# An antibody Fv against a DUF4352 protein, change by change

Our target is a DUF4352 domain-containing protein from Bacillales: MKSKLLRSVIGGTLLLTLTACGDAEVQKVNGEKQEESAPKEETTQPEFYKLGETISVDGMEVTVHSASWGTPVAGVEPQGGKVLRLEVTATNNSSDNGFIDSTEFDVATPDGTMAEEYFGNDDANMFGGEIKKSKQIKGVLEFDVTEADFYEVYYEPSFTLKENAEVKWKVEKSEVK

Our starting binder is an antibody Fv: VH: QVQLQESGPGLVKPSETLSLTCTVSGFSVSLLFYHWVRQAPGKGLEWLGVIYLGGGTAYNTPFTSRLTISVDTSKNQFSLKLSSVTAADTAVYYCARQQMSSLKHWGQGTLVTVSS VL: EIVLTQSPDFQSVTPKEKVTITCRASQSVGDNLHWYQQKPDQSPKLLIKHASYLMSGIPSRFSGSGSGTDFTLTINSLEAEDAATYYCQQKDGNLITFGQGTKLEIK

Folding the sequences together gives this model.
Amino acid sequence: MKSKLLRSVIGGTLLLTLTACGDAEVQKVNGEKQEESAPKEETTQPEFYKLGETISVDGMEVTVHSASWGTPVAGVEPQGGKVLRLEVTATNNSSDNGFIDSTEFDVATPDGTMAEEYFGNDDANMFGGEIKKSKQIKGVLEFDVTEADFYEVYYEPSFTLKENAEVKWKVEKSEVK
Amino acid sequence: QVQLQESGPGLVKPSETLSLTCTVSGFSVSLLFYHWVRQAPGKGLEWLGVIYLGGGTAYNTPFTSRLTISVDTSKNQFSLKLSSVTAADTAVYYCARQQMSSLKHWGQGTLVTVSS
Amino acid sequence: EIVLTQSPDFQSVTPKEKVTITCRASQSVGDNLHWYQQKPDQSPKLLIKHASYLMSGIPSRFSGSGSGTDFTLTINSLEAEDAATYYCQQKDGNLITFGQGTKLEIK
Repeated sequence: MKSKLLRSVIGGTLLLTLTACGDAEVQKVNGEKQEESAPKEETTQPEFYKLGETISVDGMEVTVHSASWGTPVAGVEPQGGKVLRLEVTATNNSSDNGFIDSTEFDVATPDGTMAEEYFGNDDANMFGGEIKKSKQIKGVLEFDVTEADFYEVYYEPSFTLKENAEVKWKVEKSEVK
Repeated sequence: QVQLQESGPGLVKPSETLSLTCTVSGFSVSLLFYHWVRQAPGKGLEWLGVIYLGGGTAYNTPFTSRLTISVDTSKNQFSLKLSSVTAADTAVYYCARQQMSSLKHWGQGTLVTVSS
Repeated sequence: EIVLTQSPDFQSVTPKEKVTITCRASQSVGDNLHWYQQKPDQSPKLLIKHASYLMSGIPSRFSGSGSGTDFTLTINSLEAEDAATYYCQQKDGNLITFGQGTKLEIK
């Protein structure tokens, strides 16, 4: 049975924590541990992080390292005129196998418009997979954007049952190389 | 861009298995989150389930005993099998591609009628 | 399971008027609430992500607002082509639910 609850008392915290509702553990991990987003509810706006900062979401450490203007492929012109190219690393520092995928990311421009993915380049938007404990993957995302003063880059784990798991980076135009 | 297209028989007999395939084009090989959604005539949208990287699936509770979603990466396709159908399973069936927590790209839909 | 309840179920509307459609979640979804438009005999089309972010190519007369449990889709100056059924949607873990839909018809 659910012995069940006795096992749950010993391991029950683990099962309830893994499957129960509640806030995700979100913290910046670059050289200094902070729980800036962990105590925040959805009614308080998540902080925007800087390009290059590593953010842990329930032990999945995600970094948007750099931004650049990608090279449009002939015959696949970006509707917004520009390709925003983002280099990303994910490291699984949780207690079990983790998952990440390029579809867990989004980009918005200052006018509140969500960008379309740019699928012209073969190396982009194929970032993902199961990540074993203590392992990492690296990849590239590309988005079809208008030129704007900044971009908001969103990440949210697809498998979370927890609230407030979304994190955001703000990428200033001057940082896009 | 990414395009999705449903295919399969438009007529299925009661108690048999409804089988549909979604062909993804305009996007080269990647395992993404792919969903099936249906809509009975004159009714709202009903989410059926999802398949994602590594072949993992999740199904809407009423369908867990009857629904199988699978992927064939060599054909860039994913599929739906719904067993033991009844007239209540008559609907337009859509495949869709997820981005973040929303369904961004949709197929055109295919009507499946369950009738003797 | 998170239940999404839309209001109204149906509305007969006049062109150029402002239209408001609501979606209420049975428990908080933060800003993870999305809006779709479905015209007759067409597949759904994503209009708004994350409560308020307009998809590229969607007319600016559409807007969304809200967080937590109460969300609103607004059409500021209705056009005849906006006659459609509108759905809200959320995702809780791997599970997706839709609102029951709001049908707009032109008077």

Residues are numbered sequentially along each chain, without an antibody numbering scheme. Every structure here, and every gain, loss or tie, is computed rather than measured.

The site spans strands and loops of the target. It is rich in acids, including Asp101, Asp106, Glu116, Glu117 and Glu156, with hydrophobic surface at Phe99, Met114, Phe119 and Phe159. Each round alters the best design so far, which we call the baseline.

## Round 1: light-chain L54D

Is light-chain L54D worth making? Probably not; binding is predicted to fall.

Light-chain Leu54, in CDR-L2, forms backbone hydrogen bonds with target Gly112 and Met114. Aspartate keeps only the one to Met114. A side chain can influence how its backbone lies, and an extra negative charge may also be unwelcome on this acidic target. We keep leucine.

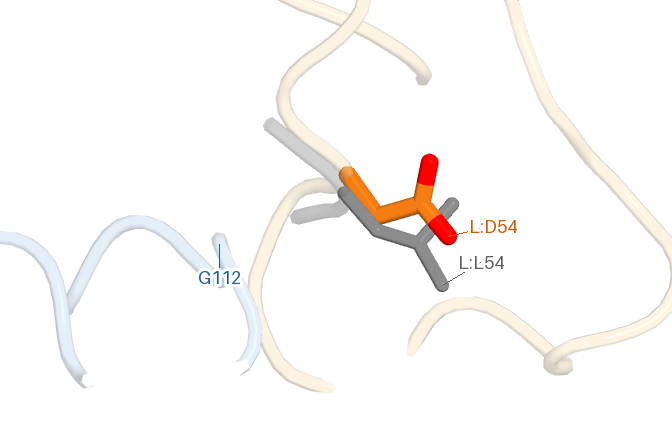
Light-chain L54D beside target Gly112, with the old side chain in gray, the new one in orange and the target in blue. In every panel, a dashed line is a polar contact in that particular model; the discussion ignores those that don't recur across predictions.

## Round 2: light-chain Y53F

With light-chain Y53F, would the complex be more or less stable? It is predicted to be about equally stable.

Light-chain Tyr53, in CDR-L2, rests against target Ala108, Gly112, Met114 and Tyr154, and hydrogen-bonds to that tyrosine. Phenylalanine gives up the bond but preserves the packing, suggesting that the ring matters more than its hydroxyl. The baseline stands.

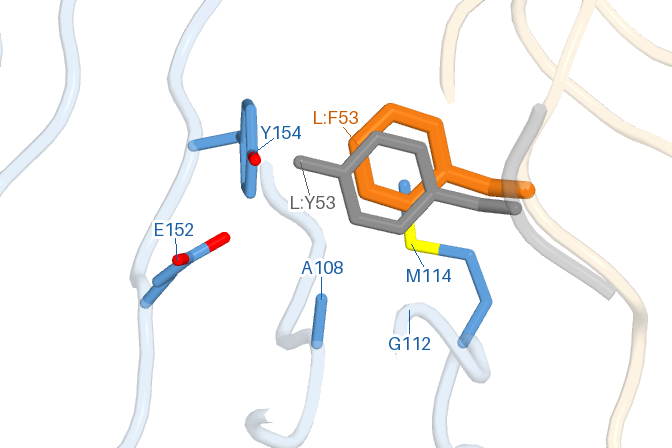
Light-chain Y53F among target Ala108, Gly112, Met114, Glu152 and Tyr154.

## Round 3: heavy-chain A58Y

Should we consider heavy-chain A58Y a gain-of-binding variant? Yes, it gains predicted binding.

Neither alanine nor tyrosine at this CDR-H2 position makes a lasting contact with the target, so the contacts do not explain the gain. Heavy-chain Tyr58 joins the baseline.

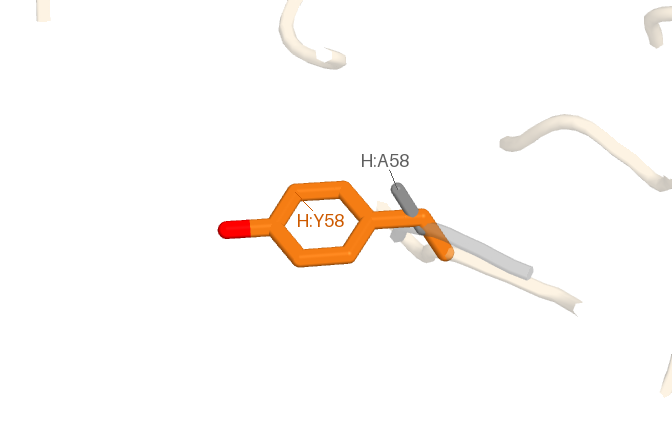
Heavy-chain A58Y, with no target residue near enough to be drawn.

## Round 4: light-chain D31Y

What should we expect of light-chain D31Y? Binding is predicted to be impaired relative to the baseline.

Light-chain Asp31, in CDR-L1, sits near target Glu166, and like charges repel. Tyrosine removes that pairing but finds no consistent partner of its own. The contacts leave the loss unexplained: removing an apparent repulsion need not help. Aspartate stays.

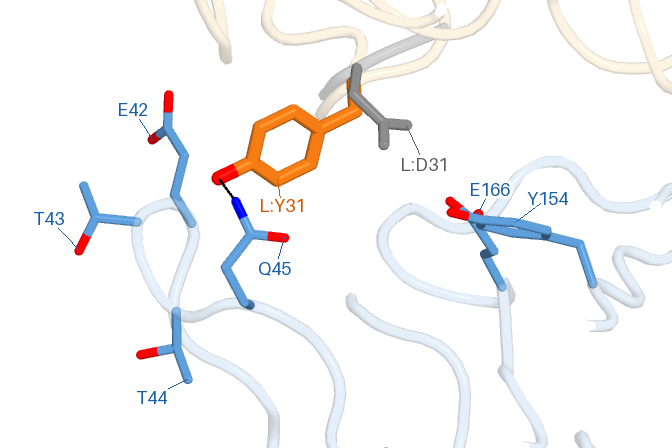
Light-chain D31Y with target Glu42, Thr43, Thr44, Gln45, Tyr154 and Glu166.

## Round 5: heavy-chain R97V / light-chain H50Y

Would heavy-chain R97V / light-chain H50Y make the binder better? Probably not; its predicted binding is far worse.

Heavy-chain Arg97, in CDR-H3, forms a salt bridge with target Glu117, and valine offers no replacement. In CDR-L2, light-chain His50 only grazes target Met114 and Glu156, whereas tyrosine packs against that glutamate and hydrogen-bonds to it. Heavy-chain Ser101 also gains a bond to target Glu156, while heavy-chain Phe27 loses contact with target Asn125 and Met126.

The missing salt bridge is a plausible cause, but this pair cannot apportion the blame. Neither change is kept.

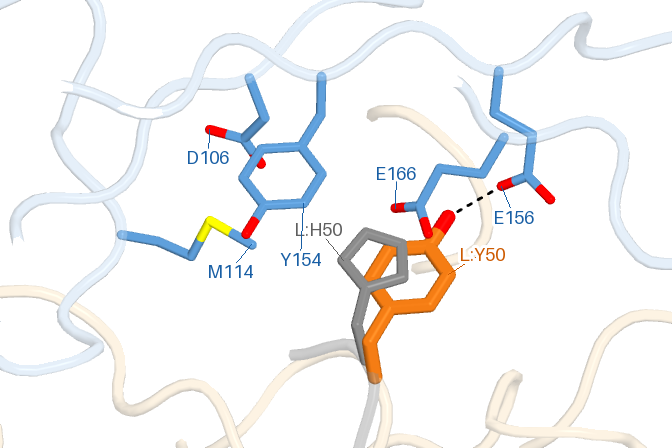
Light-chain H50Y with target Asp106, Met114, Tyr154, Glu156 and Glu166.

## Round 6: heavy-chain R97I

Is binding enhanced by heavy-chain R97I? No, it is predicted to diminish.

Now the arginine is replaced on its own. Isoleucine loses the bridge to target Glu117, and heavy-chain Phe27 again parts from target Met126. We can infer that a long, positive side chain suits this spot opposite an acid. Arginine remains.

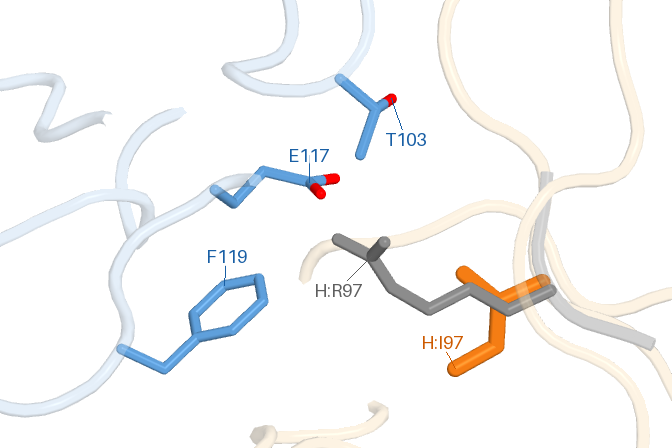
Heavy-chain R97I with target Thr103, Glu117 and Phe119.

## Round 7: heavy-chain L53Y

Is heavy-chain L53Y worth it? Not for binding; no real difference is expected.

Heavy-chain Leu53, in CDR-H2, lies against target Phe99 and Gly129. Tyrosine retains both contacts and extends to target Glu130, but leucine seems already to cover the useful surface. The baseline holds.

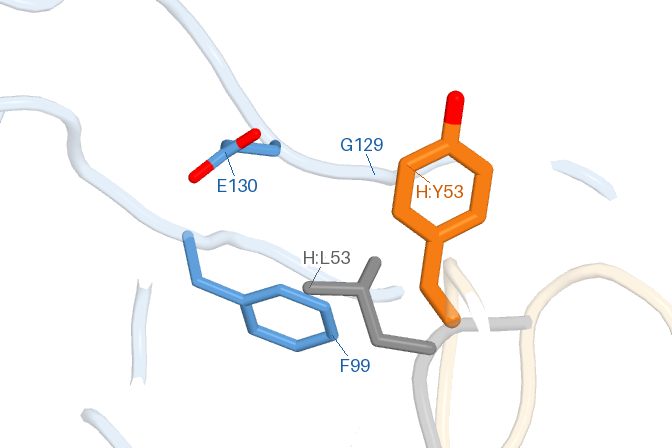
Heavy-chain L53Y beside target Phe99, Gly129 and Glu130.

## Round 8: heavy-chain L32P / light-chain D31E

If heavy-chain L32P / light-chain D31E went in, would the complex gain or lose stability? Its computed stability is about the same.

Proline, in CDR-H1, touches target Thr103 as leucine does, and the light-chain glutamate still places a negative charge near target Glu166. Light-chain Ser28 gains a hydrogen bond to target Glu163, and light-chain Gly93 a backbone bond with target Thr160. Heavy-chain Phe27, however, loses target Asn125 and Met126. These effects may cancel, and we adopt neither change.

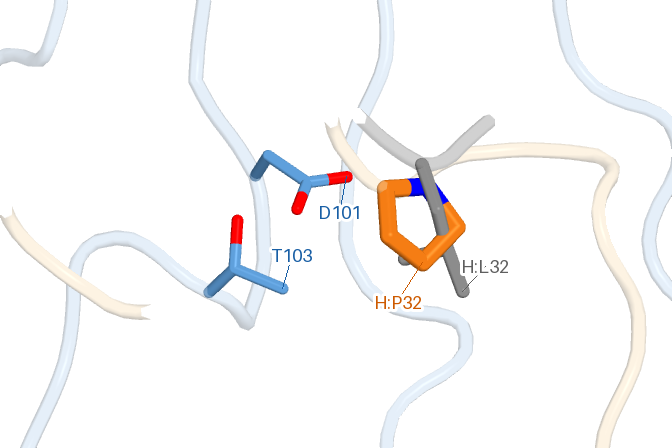
Heavy-chain L32P beside target Asp101 and Thr103.

## Round 9: heavy-chain M100T

Does heavy-chain M100T count as a gain-of-binding variant? Yes, stronger binding is predicted.

Heavy-chain Met100, in CDR-H3, makes a backbone hydrogen bond with target Thr103 and lies along target Glu104, Phe105 and Asp106. Threonine preserves all this, adds contact with target Glu156 and hydrogen-bonds to target Asp106. Among so many carboxylates, a small hydroxyl donor probably fits better than a long, greasy side chain. Heavy-chain Thr100 enters the baseline.

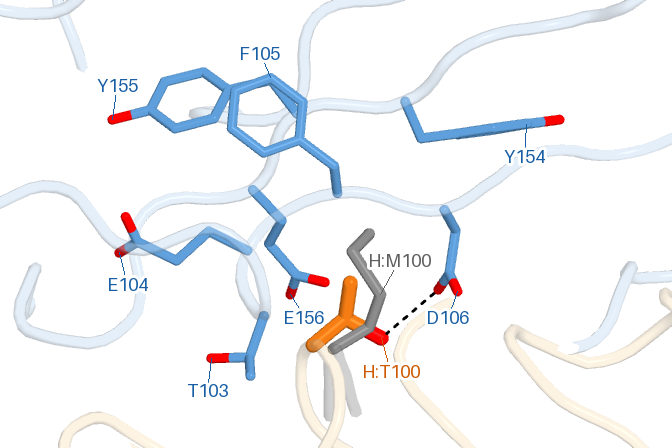
Heavy-chain M100T among target Thr103, Glu104, Phe105, Asp106 and Glu156.

## Round 10: heavy-chain F33D / light-chain G93E

How should heavy-chain F33D / light-chain G93E compare with the baseline? Binding is expected to be severely impaired.

Heavy-chain Phe33, in CDR-H1, nestles against target Phe99, Ser158 and Phe159. Aspartate trades that packing for a hydrogen bond to target Thr103 and brings its charge close to target Asp101. In CDR-L3, light-chain Gly93 skims target Ser158, Thr160 and Leu161, while glutamate contacts target Leu5 and Leu161.

New hydrogen bonds, from heavy-chain Lys104 to the backbone of target Ala115 and from light-chain His50 to target Glu156, do not rescue the pair. Lost aromatic packing and added negative charge are likely costs, though neither change is tested alone. Both are dropped.

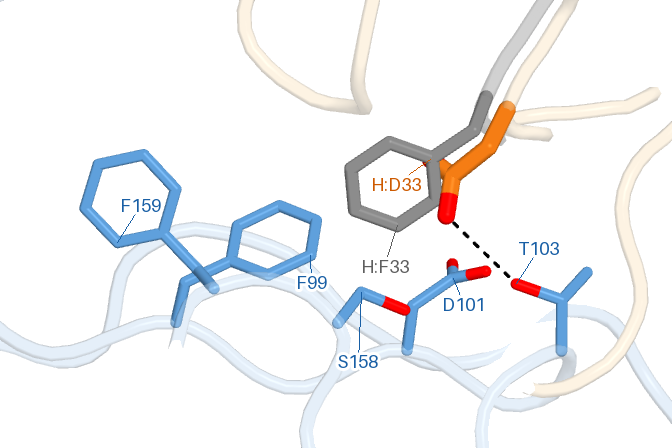
Heavy-chain F33D with target Phe99, Asp101, Thr103, Ser158 and Phe159.

## Round 11: light-chain G93Y

Would light-chain G93Y improve the binder? Probably not; modelled binding looks unchanged.

Where glycine hardly reaches the target, tyrosine lies against its Leu18, Phe159, Thr160 and Leu161. Light-chain His50 also gains a hydrogen bond to target Glu156. Why the added contacts bring no benefit is unclear. The baseline is unaltered.

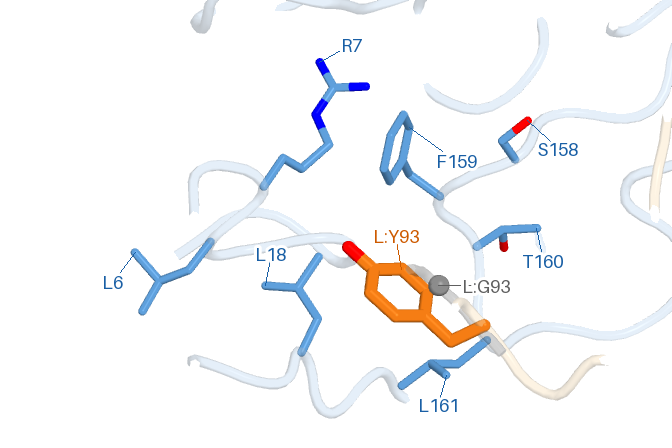
Light-chain G93Y with target Leu18, Ser158, Phe159, Thr160 and Leu161.

## Round 12: heavy-chain F33N / light-chain Y53L

Does heavy-chain F33N / light-chain Y53L enhance binding? No, the prediction is weaker binding.

Asparagine hydrogen-bonds to target Thr103 but abandons target Phe99, Ser158 and Phe159. Leucine still meets target Gly112, Met114 and Tyr154, but loses target Ala108 and the hydrogen bonds to target Glu152 and Tyr154. The antibody also settles differently: light-chain Gly93 gains a backbone bond with target Thr160, and heavy-chain Thr100 loses its bond to target Asp106.

Removing the heavy-chain Phe33 ring again accompanies a loss, but again a second change could contribute. We retain both aromatics.

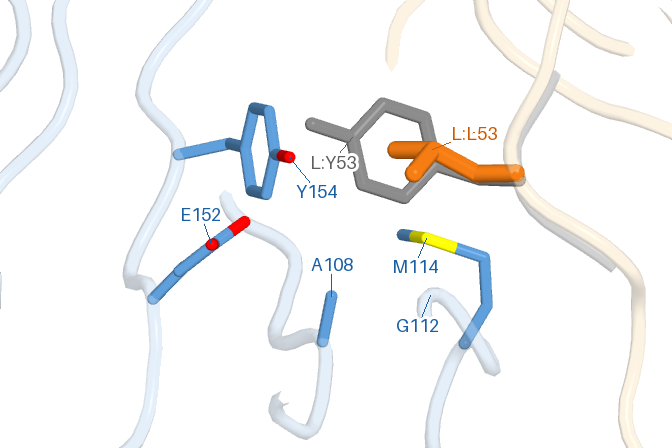
Light-chain Y53L among target Ala108, Gly112, Met114, Glu152 and Tyr154.

## Round 13: heavy-chain F27D/L32F

Is there anything to gain from heavy-chain F27D/L32F? Not in binding, which is expected to stay about level.

Both positions lie in CDR-H1. Heavy-chain Phe27 leans on target Phe119, whereas aspartate only brushes that residue and target Met126. Phenylalanine at heavy-chain position 32 keeps target Thr103 and adds target Asp101 and Met126, while heavy-chain His105 gains a hydrogen bond to target Glu117. Packing gained at one position may offset packing lost at the other. The pair is not carried forward.

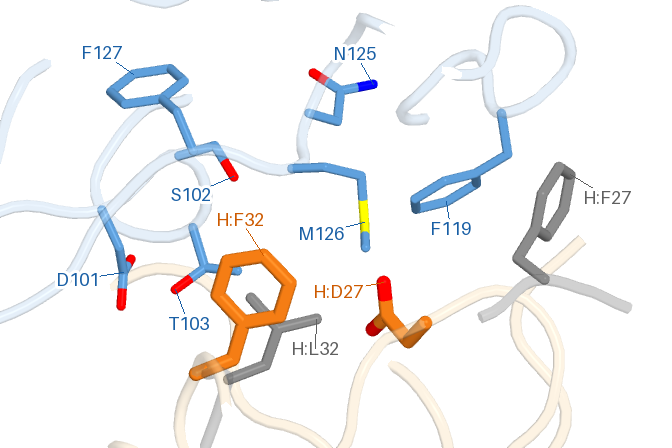
Heavy-chain F27D/L32F with target Asp101, Thr103, Phe119 and Met126.

## Round 14: heavy-chain L32G / light-chain G93F

Would heavy-chain L32G / light-chain G93F leave the complex more or less stable? More stable, according to the prediction.

Glycine gives up leucine's contact with target Thr103, and its backbone hydrogen-bonds to target Asp101, perhaps helped by its flexibility. Phenylalanine turns a glancing light-chain contact into packing against target Phe159, Thr160 and Leu161. Heavy-chain Leu31 also reaches target Gly128, and light-chain Ser28 bonds to target Glu163.

It is tempting to credit the new ring, but recall that tyrosine there was neutral on its own. We can credit only the pair, and both changes join the baseline.

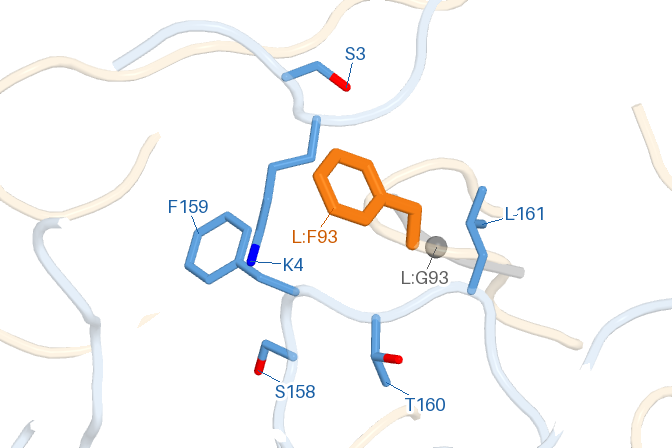
Light-chain G93F with target Ser158, Phe159, Thr160 and Leu161.

## Round 15: heavy-chain L53F

Is heavy-chain L53F a gain-of-binding variant? No, its predicted effect is neutral.

Like tyrosine before it, phenylalanine keeps leucine's contacts with target Phe99 and Gly129 and adds target Glu130. Both rings suggest that extra bulk is tolerated here without being useful. Leucine stays.

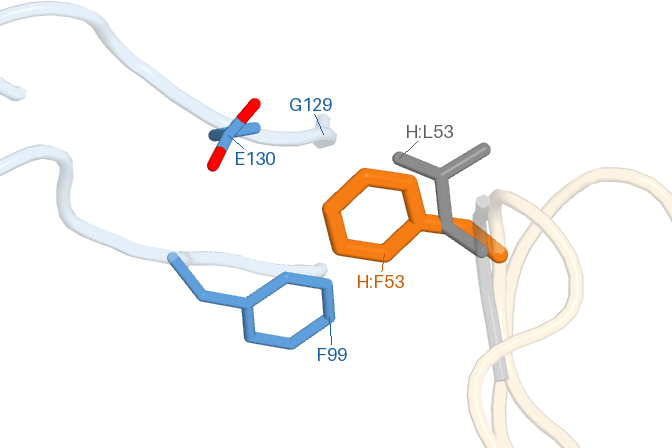
Heavy-chain L53F beside target Phe99, Gly129 and Glu130.

## Round 16: heavy-chain G32L/R97F

What is the expected outcome of heavy-chain G32L/R97F? Predicted binding falls below the baseline.

Restoring leucine exchanges the backbone bond to target Asp101 for contact with target Thr103. Phenylalanine touches that same threonine but cannot replace arginine's salt bridge to target Glu117. Light-chain Ser28 also loses its bond to target Glu163. Either change may contribute, although every variant lacking heavy-chain Arg97 fares worse. We keep neither.

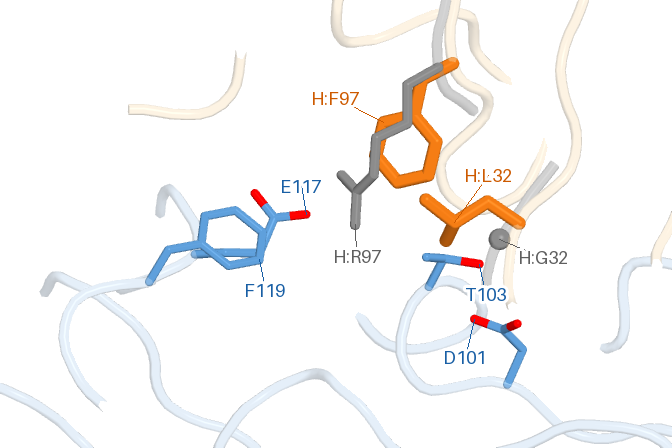
Heavy-chain G32L/R97F with target Asp101, Thr103, Glu117 and Phe119.

## The resulting design

The best design carries heavy-chain L32G/A58Y/M100T and light-chain G93F. Its predicted binding is far better than that of the start, and its interface is modelled with confidence.

Its sequence is: VH: QVQLQESGPGLVKPSETLSLTCTVSGFSVSLGFYHWVRQAPGKGLEWLGVIYLGGGTYYNTPFTSRLTISVDTSKNQFSLKLSSVTAADTAVYYCARQQTSSLKHWGQGTLVTVSS VL: EIVLTQSPDFQSVTPKEKVTITCRASQSVGDNLHWYQQKPDQSPKLLIKHASYLMSGIPSRFSGSGSGTDFTLTINSLEAEDAATYYCQQKDFNLITFGQGTKLEIK

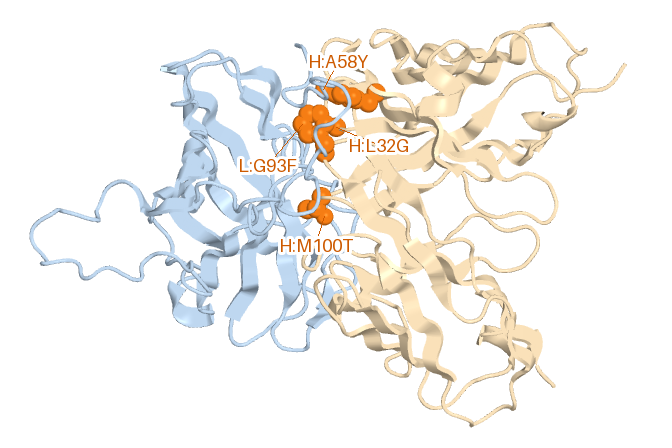
The whole final complex, with the target in pale blue, the binder in pale orange and the side chains that differ from the start as orange spheres.

## What does this target want from a binder?

The predictions favor positive charges and hydrogen-bond donors opposite the target's acids. The clearest cases are heavy-chain Arg97 facing target Glu117 and heavy-chain Thr100 facing target Asp106. Heavy-chain Lys104 and light-chain Lys49 form further salt bridges, to target Glu116 and Asp106 respectively, though neither is tested.

On the hydrophobic patches, they favor rings at heavy-chain position 33, against target Phe99 and Phe159, and light-chain position 53, against target Met114, although these rings are removed only in paired changes. Leucine suffices at heavy-chain position 53. Heavy-chain Gly32 and light-chain Phe93 are favored together, and heavy-chain Tyr58 for reasons the contacts do not reveal.

The predictions argue against hydrophobic replacements for heavy-chain Arg97, small polar residues in place of heavy-chain Phe33, aspartate at light-chain position 54 and tyrosine at light-chain position 31. They also caution against adding bulk for its own sake, since touching more of this target often leaves predicted binding where it was.